# Mutating a minibinder against Agaribacter gluconokinase

The binder covered a helical surface on gluconokinase from Agaribacter. Leucine and alanine side chains gave this patch a nonpolar centre, with polar and charged residues around it.

Target sequence: MSDLTSKQTRLIVIMGVSGTGKSTLAENIAQRCQAVFVDADDFHSTQAKQMMSDGIPLTDDIRDQWILRLNAHIHTLLKNQQQCVVAYSGLISRQRKAVAACCDTSLSFLLDVSFDTLEKRLINRINAKQHFFNPALLQSQFDSFNPIGKDENITVLDGELSLDILVNQVLDSVNKA

Starting binder, 77 residues: MSRRRRRRRRRREDEEYFELVRAFPEFISYLEAYERDPRKSREGSRALEEIARELERLIDEGRFDEMREVLRRYREM

Co-folded model of the target and the binder:
Amino acid sequence: MSDLTSKQTRLIVIMGVSGTGKSTLAENIAQRCQAVFVDADDFHSTQAKQMMSDGIPLTDDIRDQWILRLNAHIHTLLKNQQQCVVAYSGLISRQRKAVAACCDTSLSFLLDVSFDTLEKRLINRINAKQHFFNPALLQSQFDSFNPIGKDENITVLDGELSLDILVNQVLDSVNKA
Amino acid sequence: MSRRRRRRRRRREDEEYFELVRAFPEFISYLEAYERDPRKSREGSRALEEIARELERLIDEGRFDEMREVLRRYREM
């Protein structure tokens, strides 16, 4: 009897605003699980990418367009029987539900990092000349964030912890699912 | 006007969006499977690619009502 167990998690979702390290965490987990890493930022339209580069906040409608593209890709991976780990910001409740619904065996995590910590991280990156990021986008993301509803099964992680600790917390949750 | 009327309109809009969330990925998966099938016809590929381009344009323009109409016509083909 071939045993791909029905309890195996097929979709892991790592959420957080810009600067939380969500992509780094998701990529590391994908490597550990031999899963496909999906960076949702790759699915923004050229217009949306330009808006973000210019410091212009995305609207909910533009985020809806983005989620449609992302979900089509996730669905294709899952139909090809691949595990995937998705990193995306996770600001809007209906969009979080749409992504989680791609798979019955999904687990979702939110990296919690304070605004003050993220602001300091972004300032340090600017001083090191590593990245263009407009601080107005950070505030906009916090203002746009829909609180986690009681009907949402999302594990909140302390995103100020080290990468190794966060990876182990996610993998422990996956092993207990 | 009441808060209840706005809530009903919002719920309807959410349900219409979730219809797209289900239907659009199914179309994309079908297109990808069709393109991998060695028995595919040139005419079939062109028809599906035209539909895909129209849907991508409608997504970029936020015209979700028209996306639903295109997907409905496709399913009836």

All structures and outcomes were computed, and none was confirmed by experiment. The binder's first helix made most of the starting contacts, with further ones from its second and third helices. A script chose the mutations, and each variant was built on and compared with the incumbent, the best design up to that point.

## 1. D14Y

Binder D14, on the first helix, formed a salt bridge with target R94. As for D14Y, it was predicted to hurt binding and was dropped. The variant could not be placed reliably on the target. Tyrosine lacks aspartate's negative charge, so loss of the pairing with arginine was a likely cause.

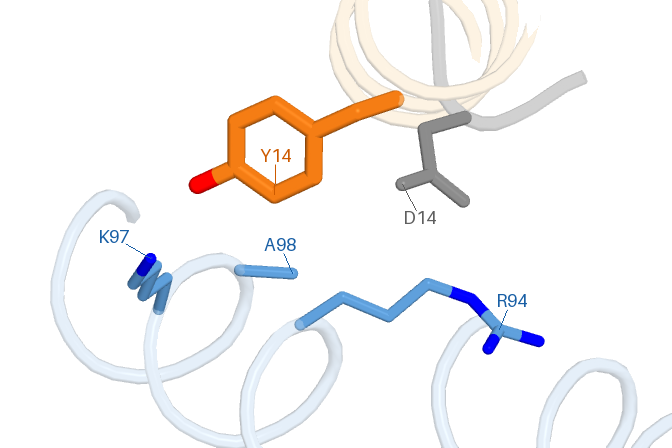
D14Y beside target R94, K97 and A98, with the old side chain gray, the new one orange and the target residues blue. These views use one predicted model apiece and draw its polar contacts as dashes; the description keeps to bonds found in a majority of the models.

## 2. S29G/E32H

Further along the first helix, binder S29 hydrogen-bonded to target H75, while binder E32 hydrogen-bonded to and rested against target T76. Predicted affinity after S29G/E32H stood below that of the incumbent, which stayed. No dependable binding geometry emerged. Glycine removes the hydroxyl and tends to destabilize helices, which may have mattered, but the two mutations could not be separated.

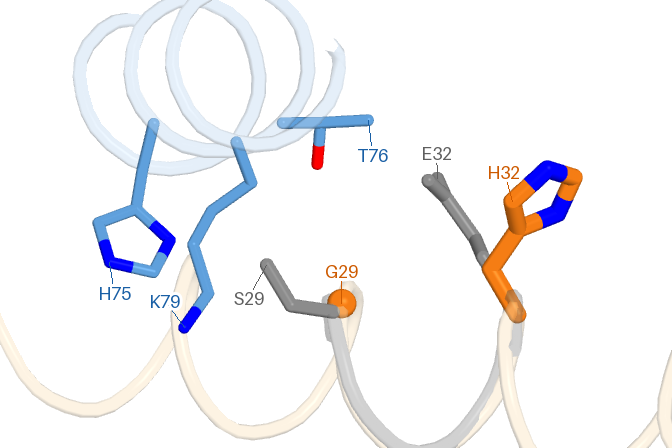
S29G/E32H laid onto the earlier design's pose, near target H75, T76 and K79.

## 3. S29T/D60N

Binder S29 hydrogen-bonded to target H75, and binder D60, on the second helix, formed a salt bridge with target R69. S29T/D60N appeared to impair modelled binding and was set aside. The new contacts were uncertain. Asparagine gives up the charge, and threonine keeps a hydroxyl but adds a branch that helices accommodate less easily. Either could have been responsible.

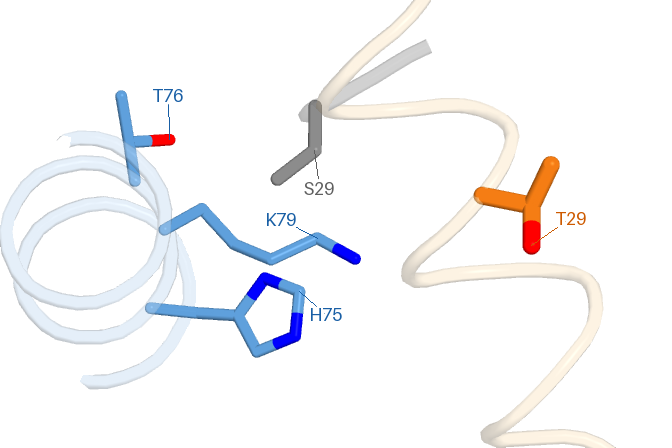
S29T superimposed on the earlier design's pose, with target H75, T76 and K79.

## 4. L20Y/I59F

Binder L20, on the first helix, lay against target L68, and binder I59, on the second, against target Q65. Given L20Y/I59F, predicted binding dropped, and neither mutation was kept. The complex had no trustworthy arrangement. Aromatic rings may have been too bulky for spaces that had held aliphatic side chains.

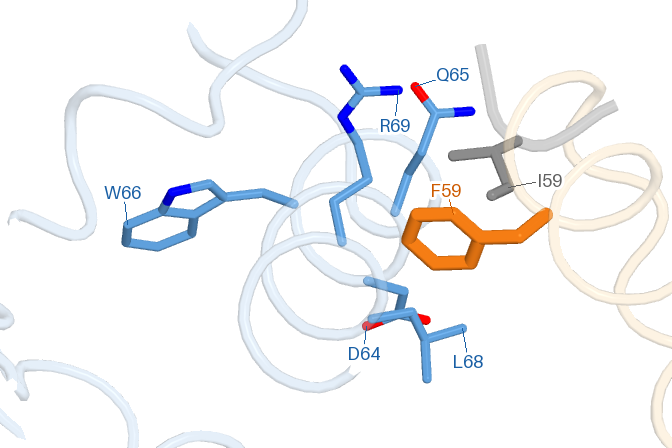
I59F among target D64, Q65, W66, L68 and R69.

## 5. L20F

This variant changed only binder L20, the neighbour of target L68. Taken alone, L20F hurt computed binding, and leucine stayed. The ring's position could not be established. Both variants with an aromatic residue here had fared worse, suggesting that shape mattered beside target L68 as well as hydrophobicity.

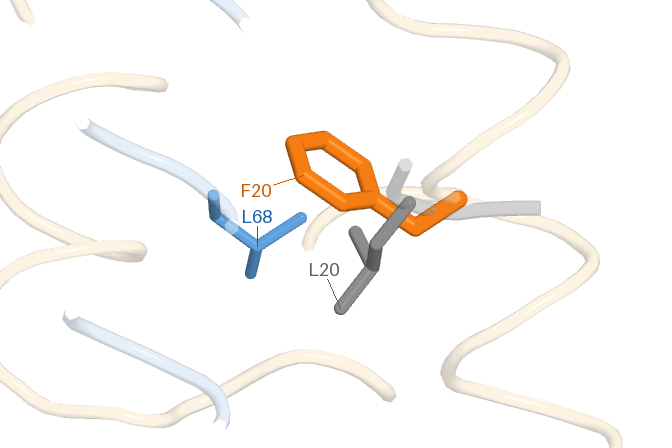
L20F next to target L68.

## 6. D14A

D14A cut binder D14, the salt-bridge partner of target R94, back to a methyl group. Expected affinity stood below the incumbent's, so aspartate was retained. The variant's placement was unreliable. A small, helix-friendly residue and a large aromatic one had now both lost to aspartate, pointing to the missing charge as the shared cause.

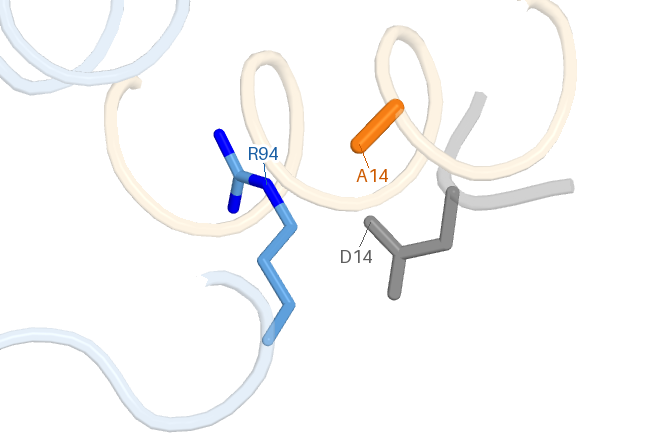
D14A overlaid on the earlier design's pose, beside target R94.

## 7. E32T

Binder E32 touched target T76 and hydrogen-bonded to it. E32T appeared to have essentially no effect on predicted binding, and the incumbent remained. The shorter threonine made no consistent contact with the target, which suggested that glutamate's contacts had contributed little. A hydrogen bond at the edge of an interface often gains little over one to water.

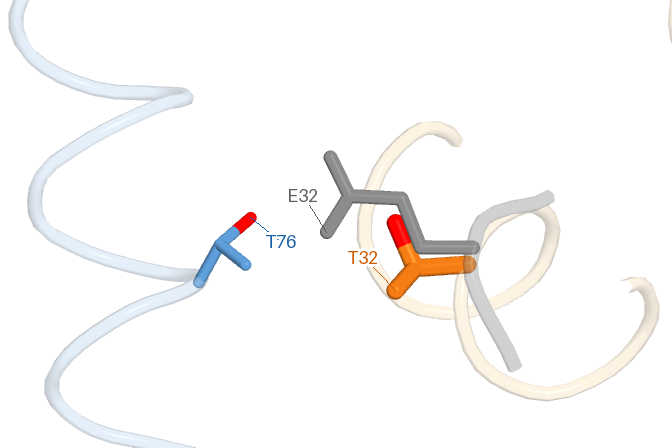
E32T near target T76.

## 8. P25S

Binder P25 sat within the first helix, against target N71, A72 and H75. Given P25S, predicted binding rose sharply, and this variant became the incumbent.

Serine stayed against target A72 and H75 and hydrogen-bonded to the backbone of A72, while its own backbone bonded to H75. Elsewhere, binder D14 gained packing with target R94, and binder V21 exchanged contact with target A98 for N71. Target T76 gained a hydrogen bond from binder S29 and lost the one with binder E32. Proline has no backbone amide hydrogen and strains helices, so serine probably both added polar contacts and let the helix settle differently.

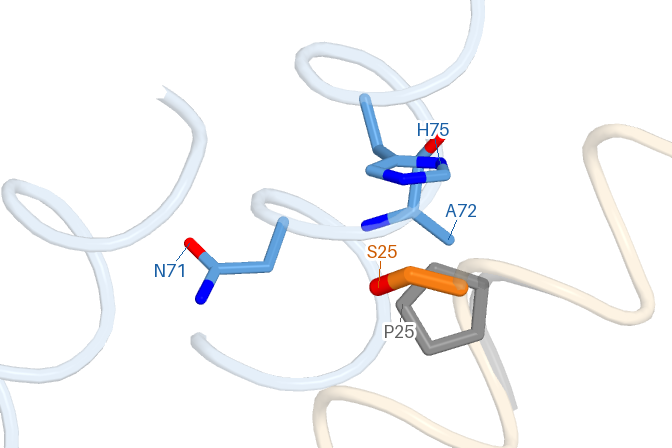
P25S with target N71, A72 and H75.

## 9. F18I

On the first helix, binder F18 lay across target R94, K97 and A98. F18I, for its part, was predicted to help binding and was carried forward with P25S. Isoleucine kept the contacts with target K97 and A98 but not R94. Binder V21 regained target A98, while binder Y17 lost contact with target L68. A smaller nonpolar side chain may have allowed a closer fit around target A98.

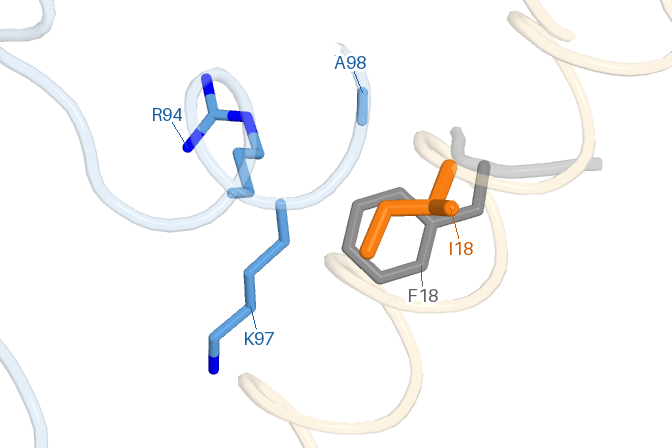
F18I beside target R94, K97 and A98.

## 10. Y17A/S25D

Binder Y17, on the first helix, hydrogen-bonded to the backbone of target D64 and nestled among target D64, I67, R94 and Q95. In the incumbent, binder S25 bonded to the backbone of target N71 and A72 and touched H75. Predicted affinity after Y17A/S25D stood far below the incumbent's, and the pair was discarded.

No credible pose was found. Alanine removed a broad aromatic surface, and aspartate would have put a negative charge near backbone carbonyls, with no hydroxyl to donate a hydrogen bond. Either or both could explain the loss.

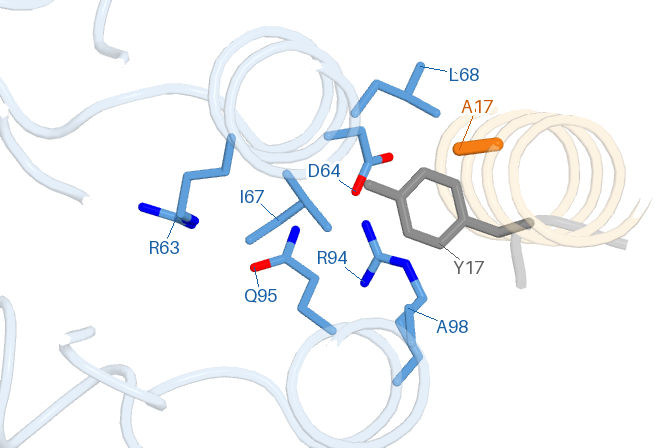
Y17A amid target residues including D64, I67, L68, R94 and Q95.

## 11. R22K

Binder R22, on the first helix, only grazed target A101. R22K appeared to leave modelled binding about the same and was not adopted. Lysine found no lasting partner on the target. The swap preserved a positive charge at a marginal position, which probably explained its lack of effect.

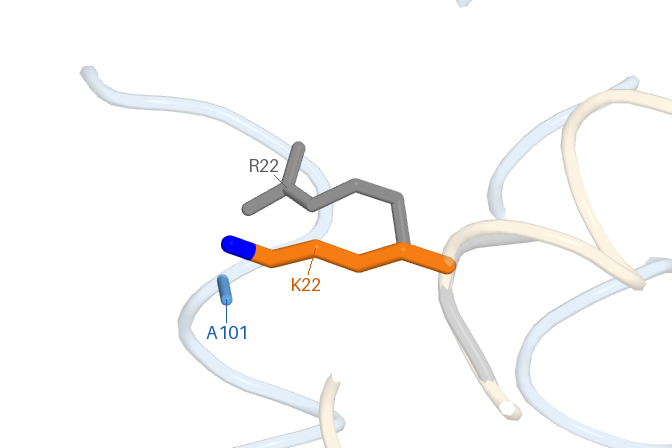
R22K near target A101.

## 12. Y17I/V21M

Binder Y17 spanned target D64, I67, R94 and Q95 and bonded to the D64 backbone. One turn along, binder V21 fitted among target L68, N71 and A98. Given Y17I/V21M, computed binding dropped steeply, and the incumbent held.

The geometry was too uncertain to assign new contacts. Isoleucine has neither tyrosine's reach nor its hydroxyl, and methionine may have crowded the valine site. Both variants lacking binder Y17 had done much worse, although each carried a second mutation.

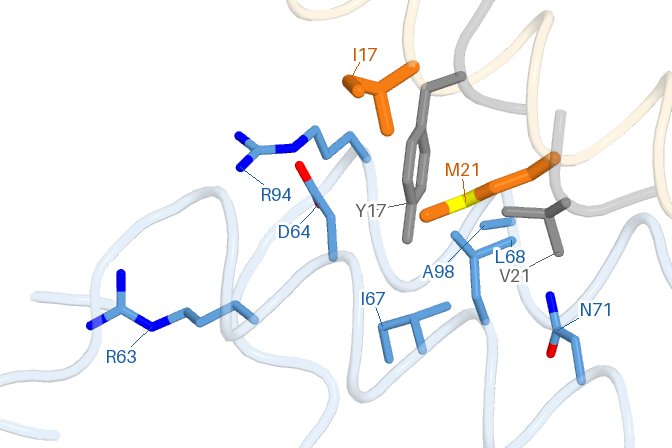
Y17I/V21M with target residues including D64, I67, L68, N71, R94 and A98.

## 13. E32D/G44K

Binder E32 now only rested against target T76, and binder G44, on the second helix, had no regular contact with the target. Taken together, E32D/G44K helped predicted binding, and both mutations joined the incumbent.

Aspartate stayed against target T76 and added a hydrogen bond to target N80, while lysine made no stable contact. Binder Y17 regained target L68, and binder S29 bonded to the backbone of target T76, though the backbone of binder I59 lost a bond to target Q65. The shorter acid may have suited this edge, or replacing glycine may have steadied the second helix. Neither mutation was tested alone.

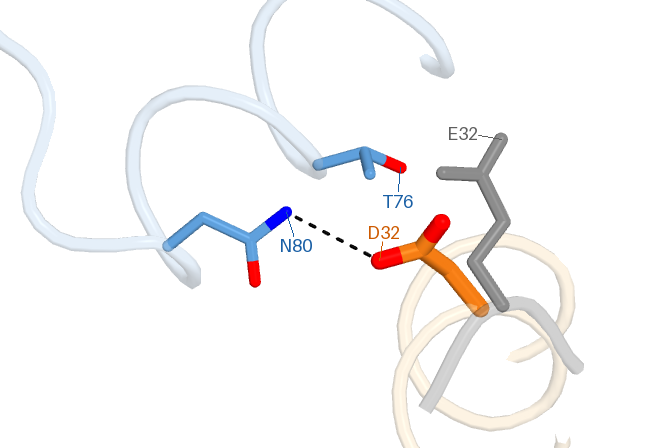
E32D beside target T76 and N80.

## 14. K40A

Binder K40 lay in a loop and had no persistent contact with the target. Predicted affinity after K40A stood roughly level with that of the incumbent, which was kept. Alanine did not engage the target either, consistent with a position outside the interface.

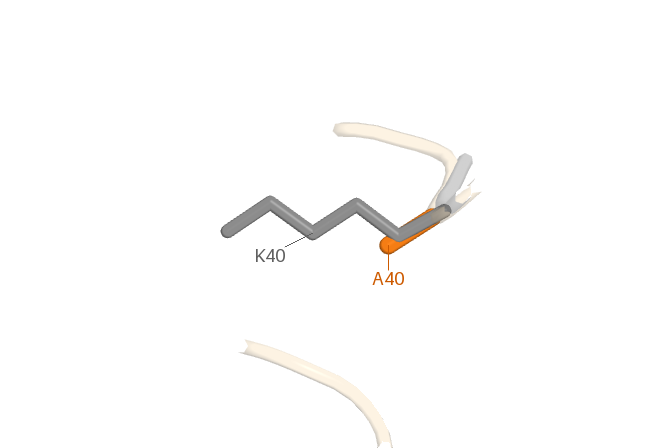
K40A, with no target residue close enough to be drawn.

## 15. V21Q

Binder V21 sat among target L68, N71 and A98. V21Q appeared to impair predicted binding severely, and valine was retained.

Glutamine touched the same residues and added hydrogen bonds to target N71 and the backbone of target A98. However, binder I18 lost contact with target K97, and binder S25 and S29 lost their bonds to the target backbone at A72 and T76, respectively. The longer side chain may have displaced the helix, as methionine might also have done, and burying an amide costs its interactions with water. New hydrogen bonds at one position evidently did not ensure a better interface.

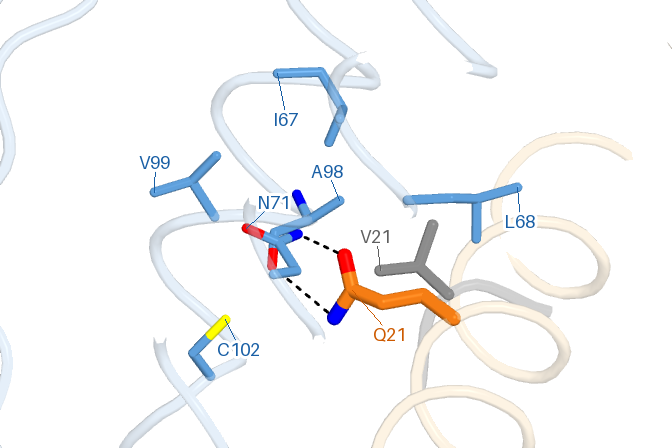
V21Q among target I67, L68, N71, A98, V99 and C102.

## The resulting design and the target's preferences

The best design overall was variant 13, carrying F18I/P25S/E32D/G44K. Its predicted binding was far better than the starting design's, and its interface was modelled with confidence.

Final sequence: MSRRRRRRRRRREDEEYIELVRAFSEFISYLDAYERDPRKSREKSRALEEIARELERLIDEGRFDEMREVLRRYREM

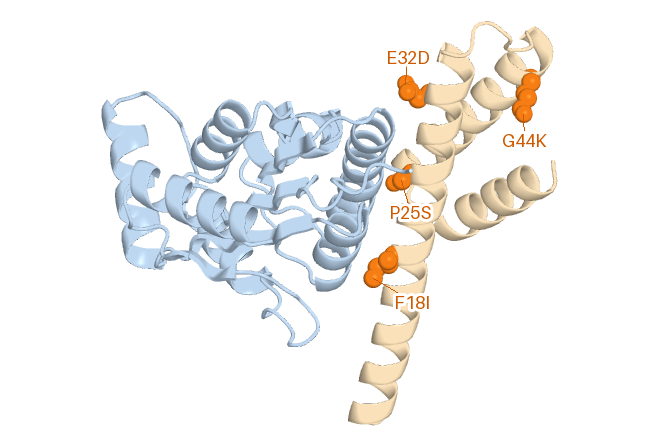
The whole final complex, with the target pale blue, the binder pale orange and the side chains that differ from the start as orange spheres.

The predictions favored a binder helix with aliphatic side chains of modest size at the centre: L20 against target L68, V21 among target L68, N71 and A98, and I18 against target K97 and A98. Binder Y17 offered a broad ring and a hydrogen bond to the backbone of target D64, though its contribution was never isolated. Binder F24, I59, F64 and M67 completed the nonpolar cover over target L68.

Around that centre, the predictions favored small polar residues. These were serine in place of proline at binder position 25, facing target N71, A72 and H75, and, less certainly, serine at 29 for target H75 and T76 and aspartate at 32 for target N80. They also favored an acid at binder position 14 opposite target R94, and possibly at 60 opposite target R69. The binder changes to avoid, on these predictions, were removing the charge at 14, placing an aromatic ring at 20, putting a longer, polar side chain at 21 and, probably, giving up the tyrosine at 17.